Designing a minibinder against a Sel1 repeat protein

A methionine on one of the target's helices meets a cluster of phenylalanines from the starting binder. The target is a Sel1 repeat family protein from Sulfuriferula nivalis, possibly a single domain of it, and the binder is a helical protein of 86 residues.

Target sequence: MGWTLTLYQQSATQGYAPAQFQLGIMYDFGKGVQQDYVKAMNWYQKAADQGIAGAQNNLGFIYAKGKGVPQDYIQAMKWYMLAVNNGFTPAMQNMQNIKQLGVAVENGI

Starting binder: DEELSREQARELFRKFKKWFMADGEGIEEAFEEFEEAFREFKDDPEAMEEFLRLMRKLFRRLRRRFFGFFGDEEEEEEEEEEEEEE

A model of the two together, with the target as the first chain:
Amino acid sequence: MGWTLTLYQQSATQGYAPAQFQLGIMYDFGKGVQQDYVKAMNWYQKAADQGIAGAQNNLGFIYAKGKGVPQDYIQAMKWYMLAVNNGFTPAMQNMQNIKQLGVAVENGI
Amino acid sequence: DEELSREQARELFRKFKKWFMADGEGIEEAFEEFEEAFREFKDDPEAMEEFLRLMRKLFRRLRRRFFGFFGDEEEEEEEEEEEEEE
Repeated sequence: MGWTLTLYQQSATQGYAPAQFQLGIMYDFGKGVQQDYVKAMNWYQKAADQGIAGAQNNLGFIYAKGKGVPQDYIQAMKWYMLAVNNGFTPAMQNMQNIKQLGVAVENGI
Repeated sequence: DEELSREQARELFRKFKKWFMADGEGIEEAFEEFEEAFREFKDDPEAMEEFLRLMRKLFRRLRRRFFGFFGDEEEEEEEEEEEEEE
């Protein structure tokens, strides 16, 4: 785990988006590092800006749940839409979850 | 052109709202129409910013309706409408 972290950090610092995404996952879930949602978000952001759809989805989830940041469904929806556009179709379910909340409010349920 | 970008953002938002408010049949088709339009505009920062602003207004209105069940949110709804109309 320590060697894996060092390799991802070196590649991610050099701008390699898949490594940035993996670091985001590691900090998000505490895999081989102490869990840190702020660090996770920062690494996801770098990977998402380079079009990594999984990072875009996970960044959206951070905003949807308010993990280390204030909850923001607008940012969540934005990142989910970008993830779907980049081929990460599971983000469609996350968009639908937000939609279903809005429809329930509209209908008084 | 800012005016063109705003018009494109409104069109995108109309398709988003059609999907977002859809109930029952046509949800998948409405999503496909929105997603295709989004693909065309996602790289226009001005259109995206305006679209997000429109989406924020929609979500703020929905939130006010939710809290209106607790009796204190009517003034906020009127205030929001007055700002939009002026």

That methionine is Met81, part of a largely helical surface that runs from Tyr73 to Glu106. Every structure here, and every gain, loss or tie, is computed rather than measured. Each variant is compared with the parent, the best design so far. Mutations are always in the binder.

What does R56H do to the binder's third helix, where Arg56 rests against the target's Ile74?

Result: The predicted effect is strongly negative, and no reliable complex emerges. Histidine may lack the reach or charge that arginine supplies here.

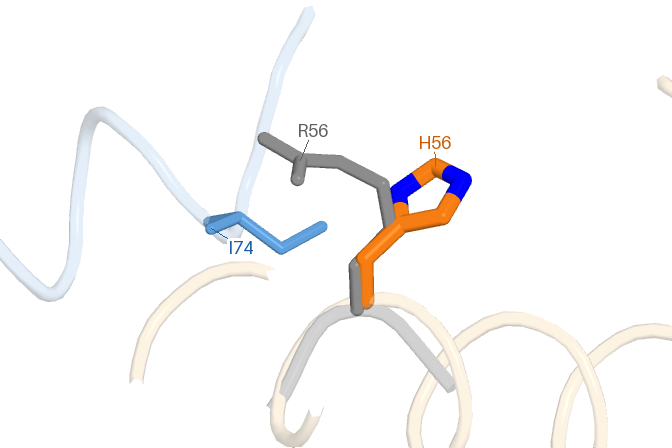
R56H near the target's Ile74, with the old side chain gray, the new one orange and target residues blue. These views use one predicted model apiece and draw its polar contacts as dashes; the text counts only contacts that most of the models share.

How do R56V and F66K fare together, replacing residues that touch the target's Ile74 and Val105, respectively?

Result: The variant is far less likely to bind, by the model, and its placement is uncertain. Losing Arg56 may again be enough, though a charge beside nonpolar Val105 could contribute.

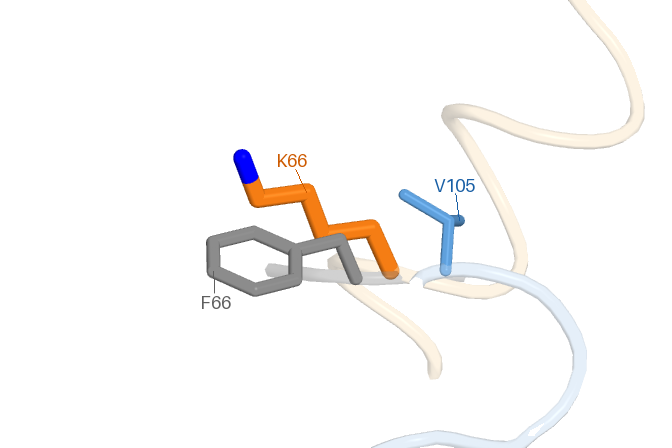
F66K beside the target's Val105.

What about L52Q with F59Y? Leu52 lies against the target's Ile74 and Lys78, and Phe59 against Tyr73, Ile74 and Ile98.

Result: The pair badly underperforms in silico, with no dependable binding arrangement. Both mutations bring polar groups to a greasy surface, a plausible cost that cannot be assigned to either alone.

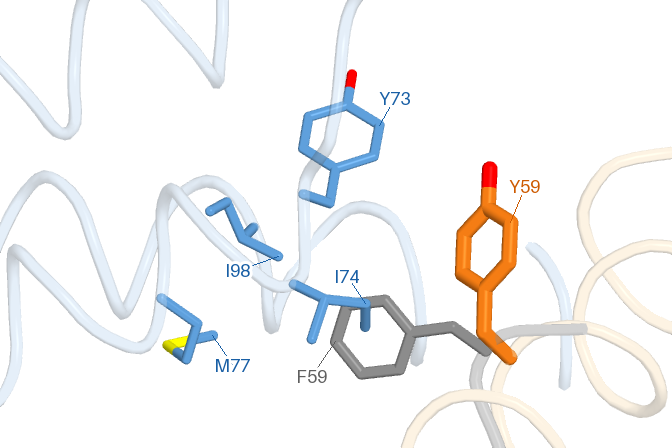
F59Y, overlaid on the parent's pose, with the target's Tyr73, Ile74, Met77 and Ile98.

What happens with I27Y, in the second helix, where Ile27 only grazes the target's Lys99?

Result: It is expected to hurt. The model cannot place the binder with confidence, perhaps because a rigid ring fits poorly here.

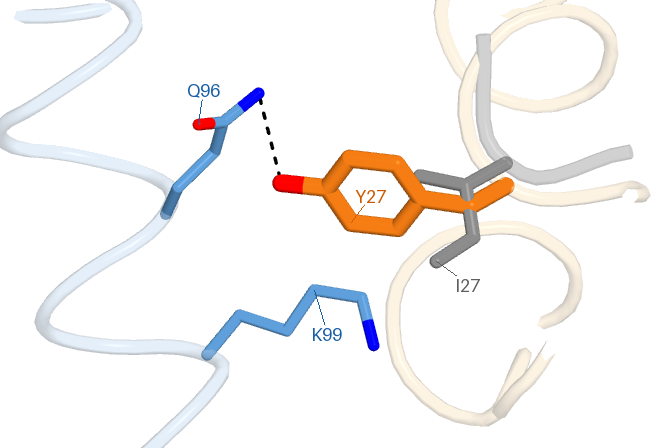
I27Y near the target's Gln96 and Lys99.

What follows from F38W plus L62S? Phe38 covers the target's Met81, Leu82 and Asn85, while Leu62 meets Gly102 and Glu106.

Result: Together they are predicted to be very harmful, leaving no trustworthy pose. Tryptophan may crowd its site, serine may leave a gap, or both.

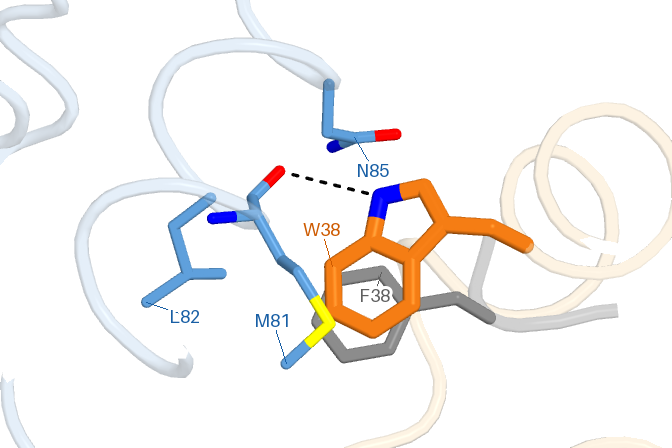
F38W with the target's Met81, Leu82 and Asn85.

How does E35M change things, given that Glu35 just brushes the target's Val84 and Asn85?

Result: The predicted effect is strongly positive, and this variant becomes the parent. Met35 settles against both residues, probably because a flexible, uncharged chain suits Val84 better than a carboxylate does. Elsewhere, the binder's Arg56 gains a salt bridge to the target's Asp72, while Phe31 loses contact with Val84 and Phe38 with Asn85.

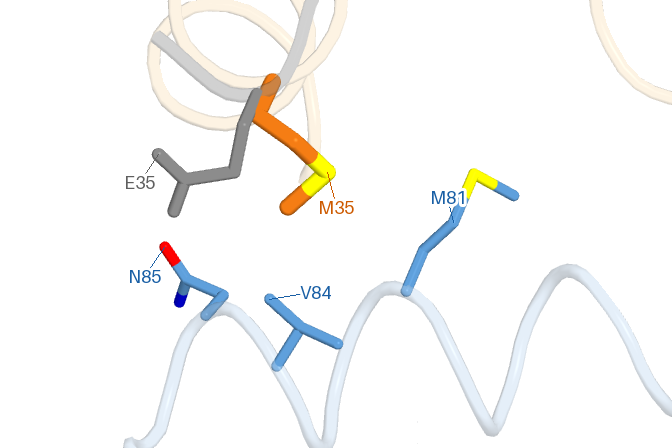
E35M with the target's Met81, Val84 and Asn85.

What does F66Y do to the ring that leans on the target's Val105?

Result: It is predicted to be harmless but no improvement, so the parent stays. Tyr66 keeps the contact, suggesting there is room for a hydroxyl. Far away, the binder's Arg39 picks up a hydrogen bond to the target's Asn85.

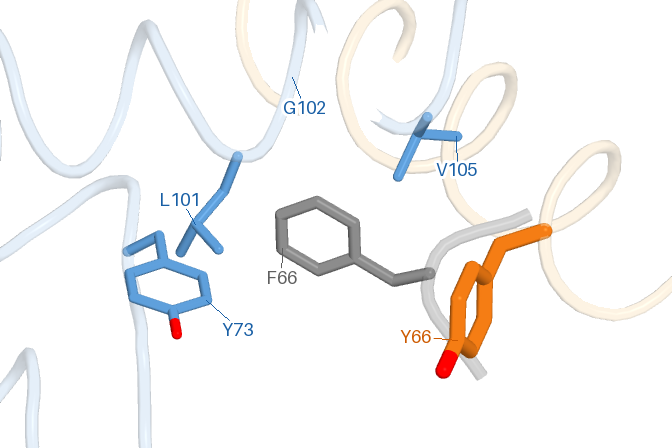
F66Y among the target's Tyr73, Leu101, Gly102 and Val105.

And F34L, which shrinks a side chain resting on the target's Met81?

Result: The predicted effect is neutral, and the mutation is set aside. Leu34 still reaches Met81, so a ring seems unnecessary. The binder's Met35, Phe38 and Lys42 gain contacts with Met81, Asn85 and Leu82, respectively, while Arg39 stops packing against Asn85.

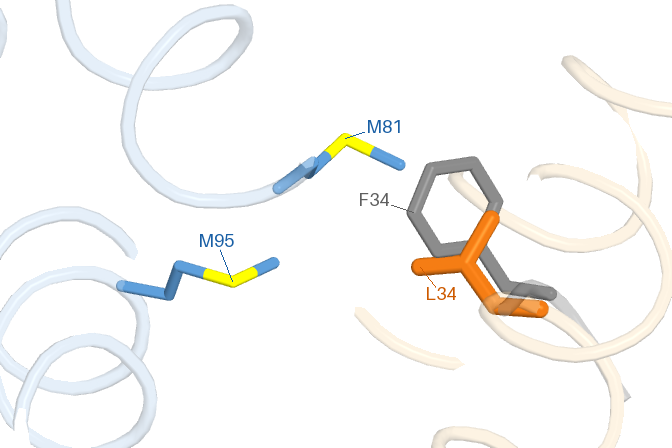
F34L near the target's Met81 and Met95.

How does L52M compare, at the position that touches the target's Ile74 and Lys78?

Result: It ties with the parent in silico and is not kept. Met52 holds both contacts and adds the target's Gln75, but the binder's Met55 slips off Met77. Either nonpolar side chain appears to serve.

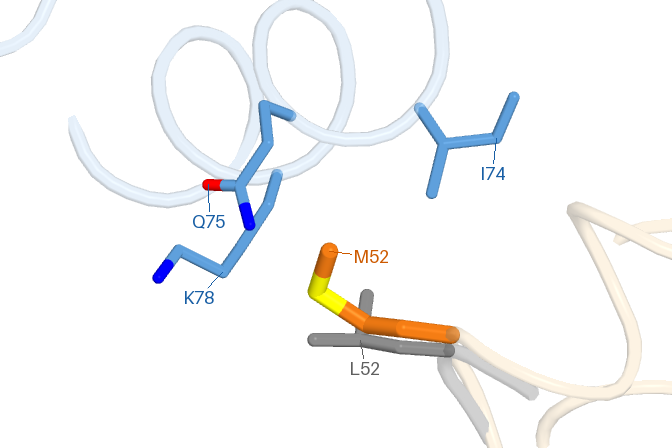
L52M with the target's Ile74, Gln75 and Lys78.

What comes of combining I27E with F34L? In the parent, Ile27 skims the target's Lys99 and Phe34 sits on Met81.

Result: This variant outperforms the parent in silico, and both mutations carry forward. Glu27 lies along Lys99, forms a salt bridge with it and hydrogen-bonds to the target's Gln96. Leu34 stays on Met81, which Met35 now also touches. The binder's Lys42 reaches Leu82, and Arg39 trades packing on Asn85 for a hydrogen bond. Since F34L alone is neutral, the gain probably comes from glutamate complementing its polar neighbors.

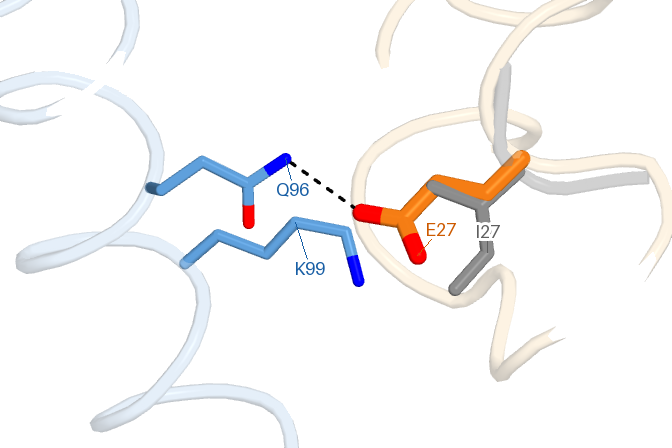
I27E with the target's Gln96 and Lys99.

What about M21L with F69G? Met21 has only a glancing contact with the target's Glu106, and Phe69 has no lasting contact in this parent.

Result: The pair is expected neither to help nor to hurt, and is not adopted. Neither new residue engages the target steadily. The hydrogen bond from Arg39 to Asn85 disappears, which suggests it is dispensable.

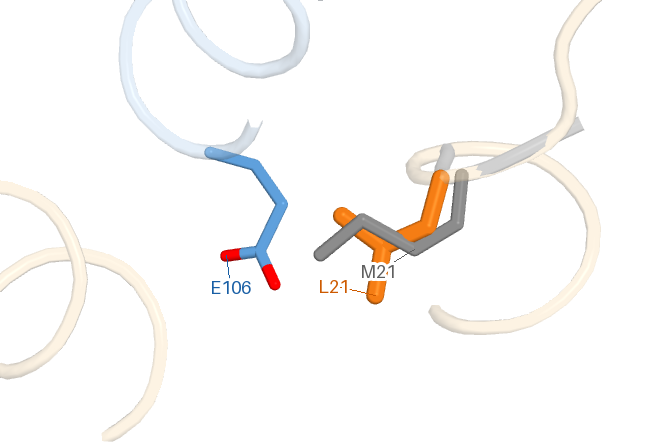
M21L near the target's Glu106.

How does M21L fare with D23N? Met21 is at the fringe by the target's Glu106, and Asp23, in a binder loop, makes no persistent contact.

Result: Binding is much less likely, by the model, and the pose is unresolved. M21L is tolerated in the previous pairing, so suspicion falls on D23N. The contacts do not explain the drop, although aspartate might support the loop's shape or favor the nearby positive Lys99.

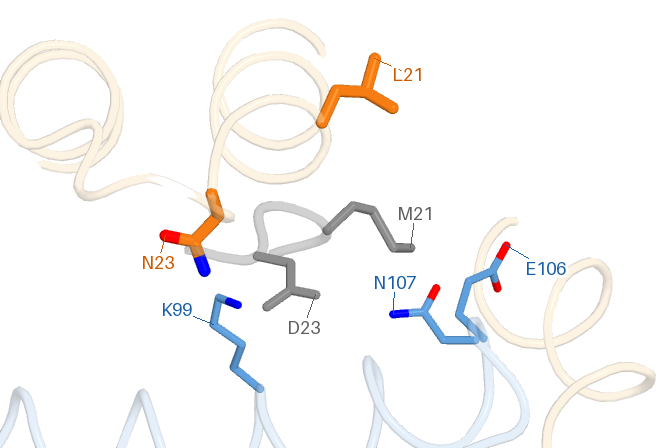
D23N and M21L, overlaid on the parent's pose, with the target's Lys99, Glu106 and Asn107.

What does R63A do, at a third-helix position with no stable target contact?

Result: No real change is predicted, and the parent stands. Ala63 is equally unengaged, as fits a position outside the interface.

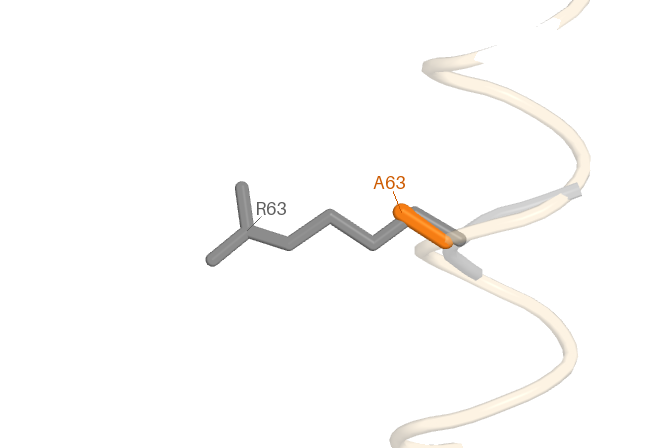
R63A, with no target residue close enough to be drawn.

What happens with M35W and R39A together? Met35 spans the target's Met81, Val84 and Asn85, and Arg39 hydrogen-bonds to Asn85.

Result: They are expected to hurt considerably. Trp35 touches the same residues, Ala39 hardly reaches Asn85, and the binder's Met48 loses the target's Lys78. The bulky ring may shift the binder, but removing the arginine side chain could also be responsible.

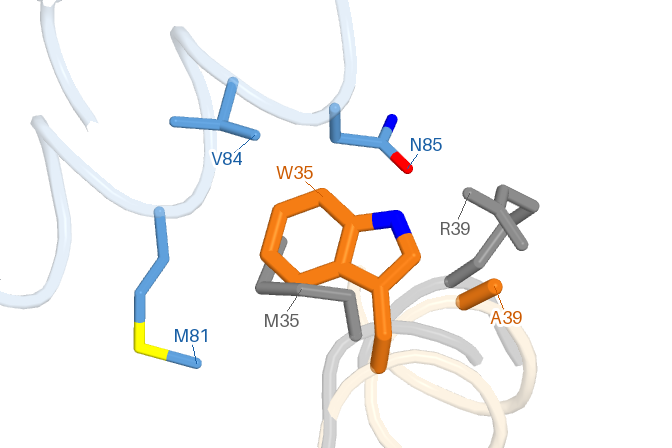
M35W and R39A with the target's Met81, Val84 and Asn85.

How about A22S, where the binder's loop makes a backbone hydrogen bond to the target's Lys99?

Result: The variant performs on a par with the parent in silico and is not retained. Ser22 keeps the bond, as might be expected when the backbone supplies it.

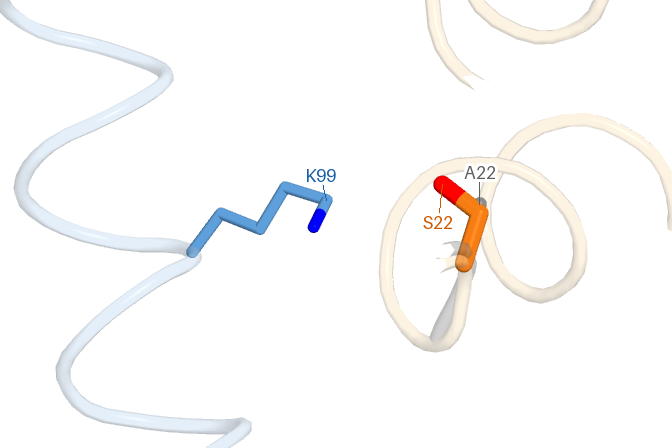
A22S beside the target's Lys99.

What is the effect of S5A with F66L? Ser5 has no regular contact with the target, while Phe66 rests on its Val105.

Result: The predicted effect is negligible, leaving the parent in place. Ala5 stays out of the interface and Leu66 still meets Val105, so this contact apparently needs no aromatic ring.

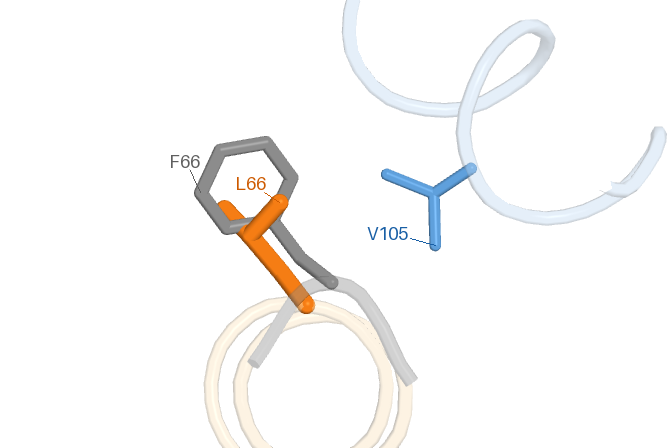
F66L beside the target's Val105.

What does F67Q do to a third-helix phenylalanine that has no sustained target contact?

Result: It is predicted to make little difference and is not taken up. Gln67 also stays clear of the target, which probably explains the tolerance.

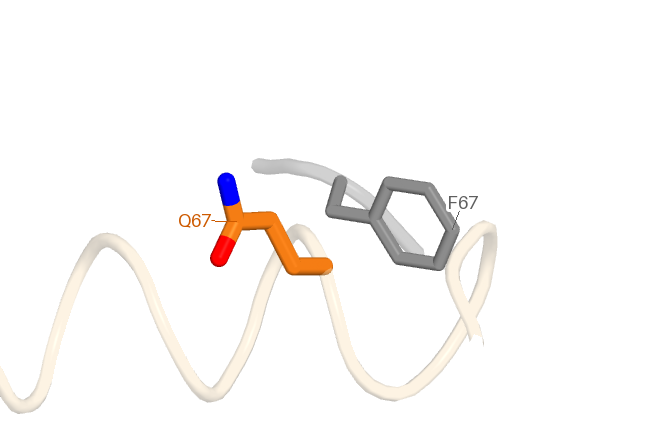
F67Q, with no target residue near enough to be shown.

The best design overall carries I27E, F34L and E35M. It far outperforms the starting binder in silico, and its interface is predicted with confidence.

Final binder: DEELSREQARELFRKFKKWFMADGEGEEEAFEELMEAFREFKDDPEAMEEFLRLMRKLFRRLRRRFFGFFGDEEEEEEEEEEEEEE

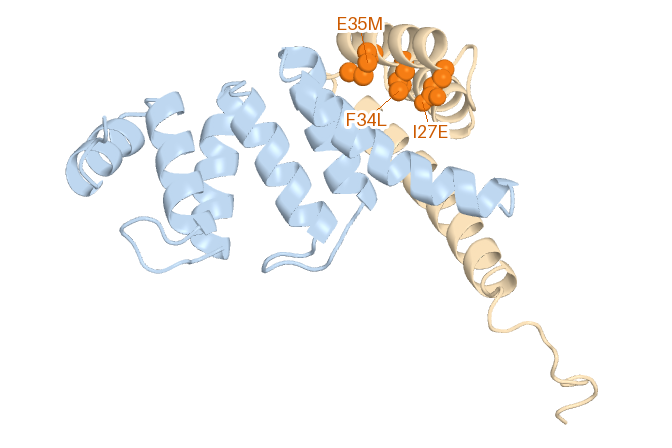
The final complex, with the target pale blue, the binder pale orange and side chains that differ from the start as orange spheres.

What does this target want from a binder? The predictions favor broad nonpolar coverage. The binder's Leu34, Met35, Phe38 and Phe51 surround the target's Met81, and Leu52, Met55 and Phe59 cover Ile74. Phe16, Trp19, Phe20 and Phe31, none of them varied here, extend the contact over Met77, Met92, Met95 and Ile98. Methionine at binder position 35 gives the largest predicted gain. Position 34 accepts leucine or phenylalanine, 52 leucine or methionine, and 66 phenylalanine, tyrosine or leucine.

Around that core, the predictions favor matched charges: the binder's Glu27 for the target's Lys99 and Gln96, Arg56 for Asp72, and the unvaried Arg65 for Glu106. They argue against replacing Arg56 with histidine or placing tyrosine at 27. With less certainty, because these mutations come in pairs, they also disfavor tryptophan at 35 or 38, added polarity at 52, 59 or 62, and the loss of Asp23, even though it has no steady hold on the target.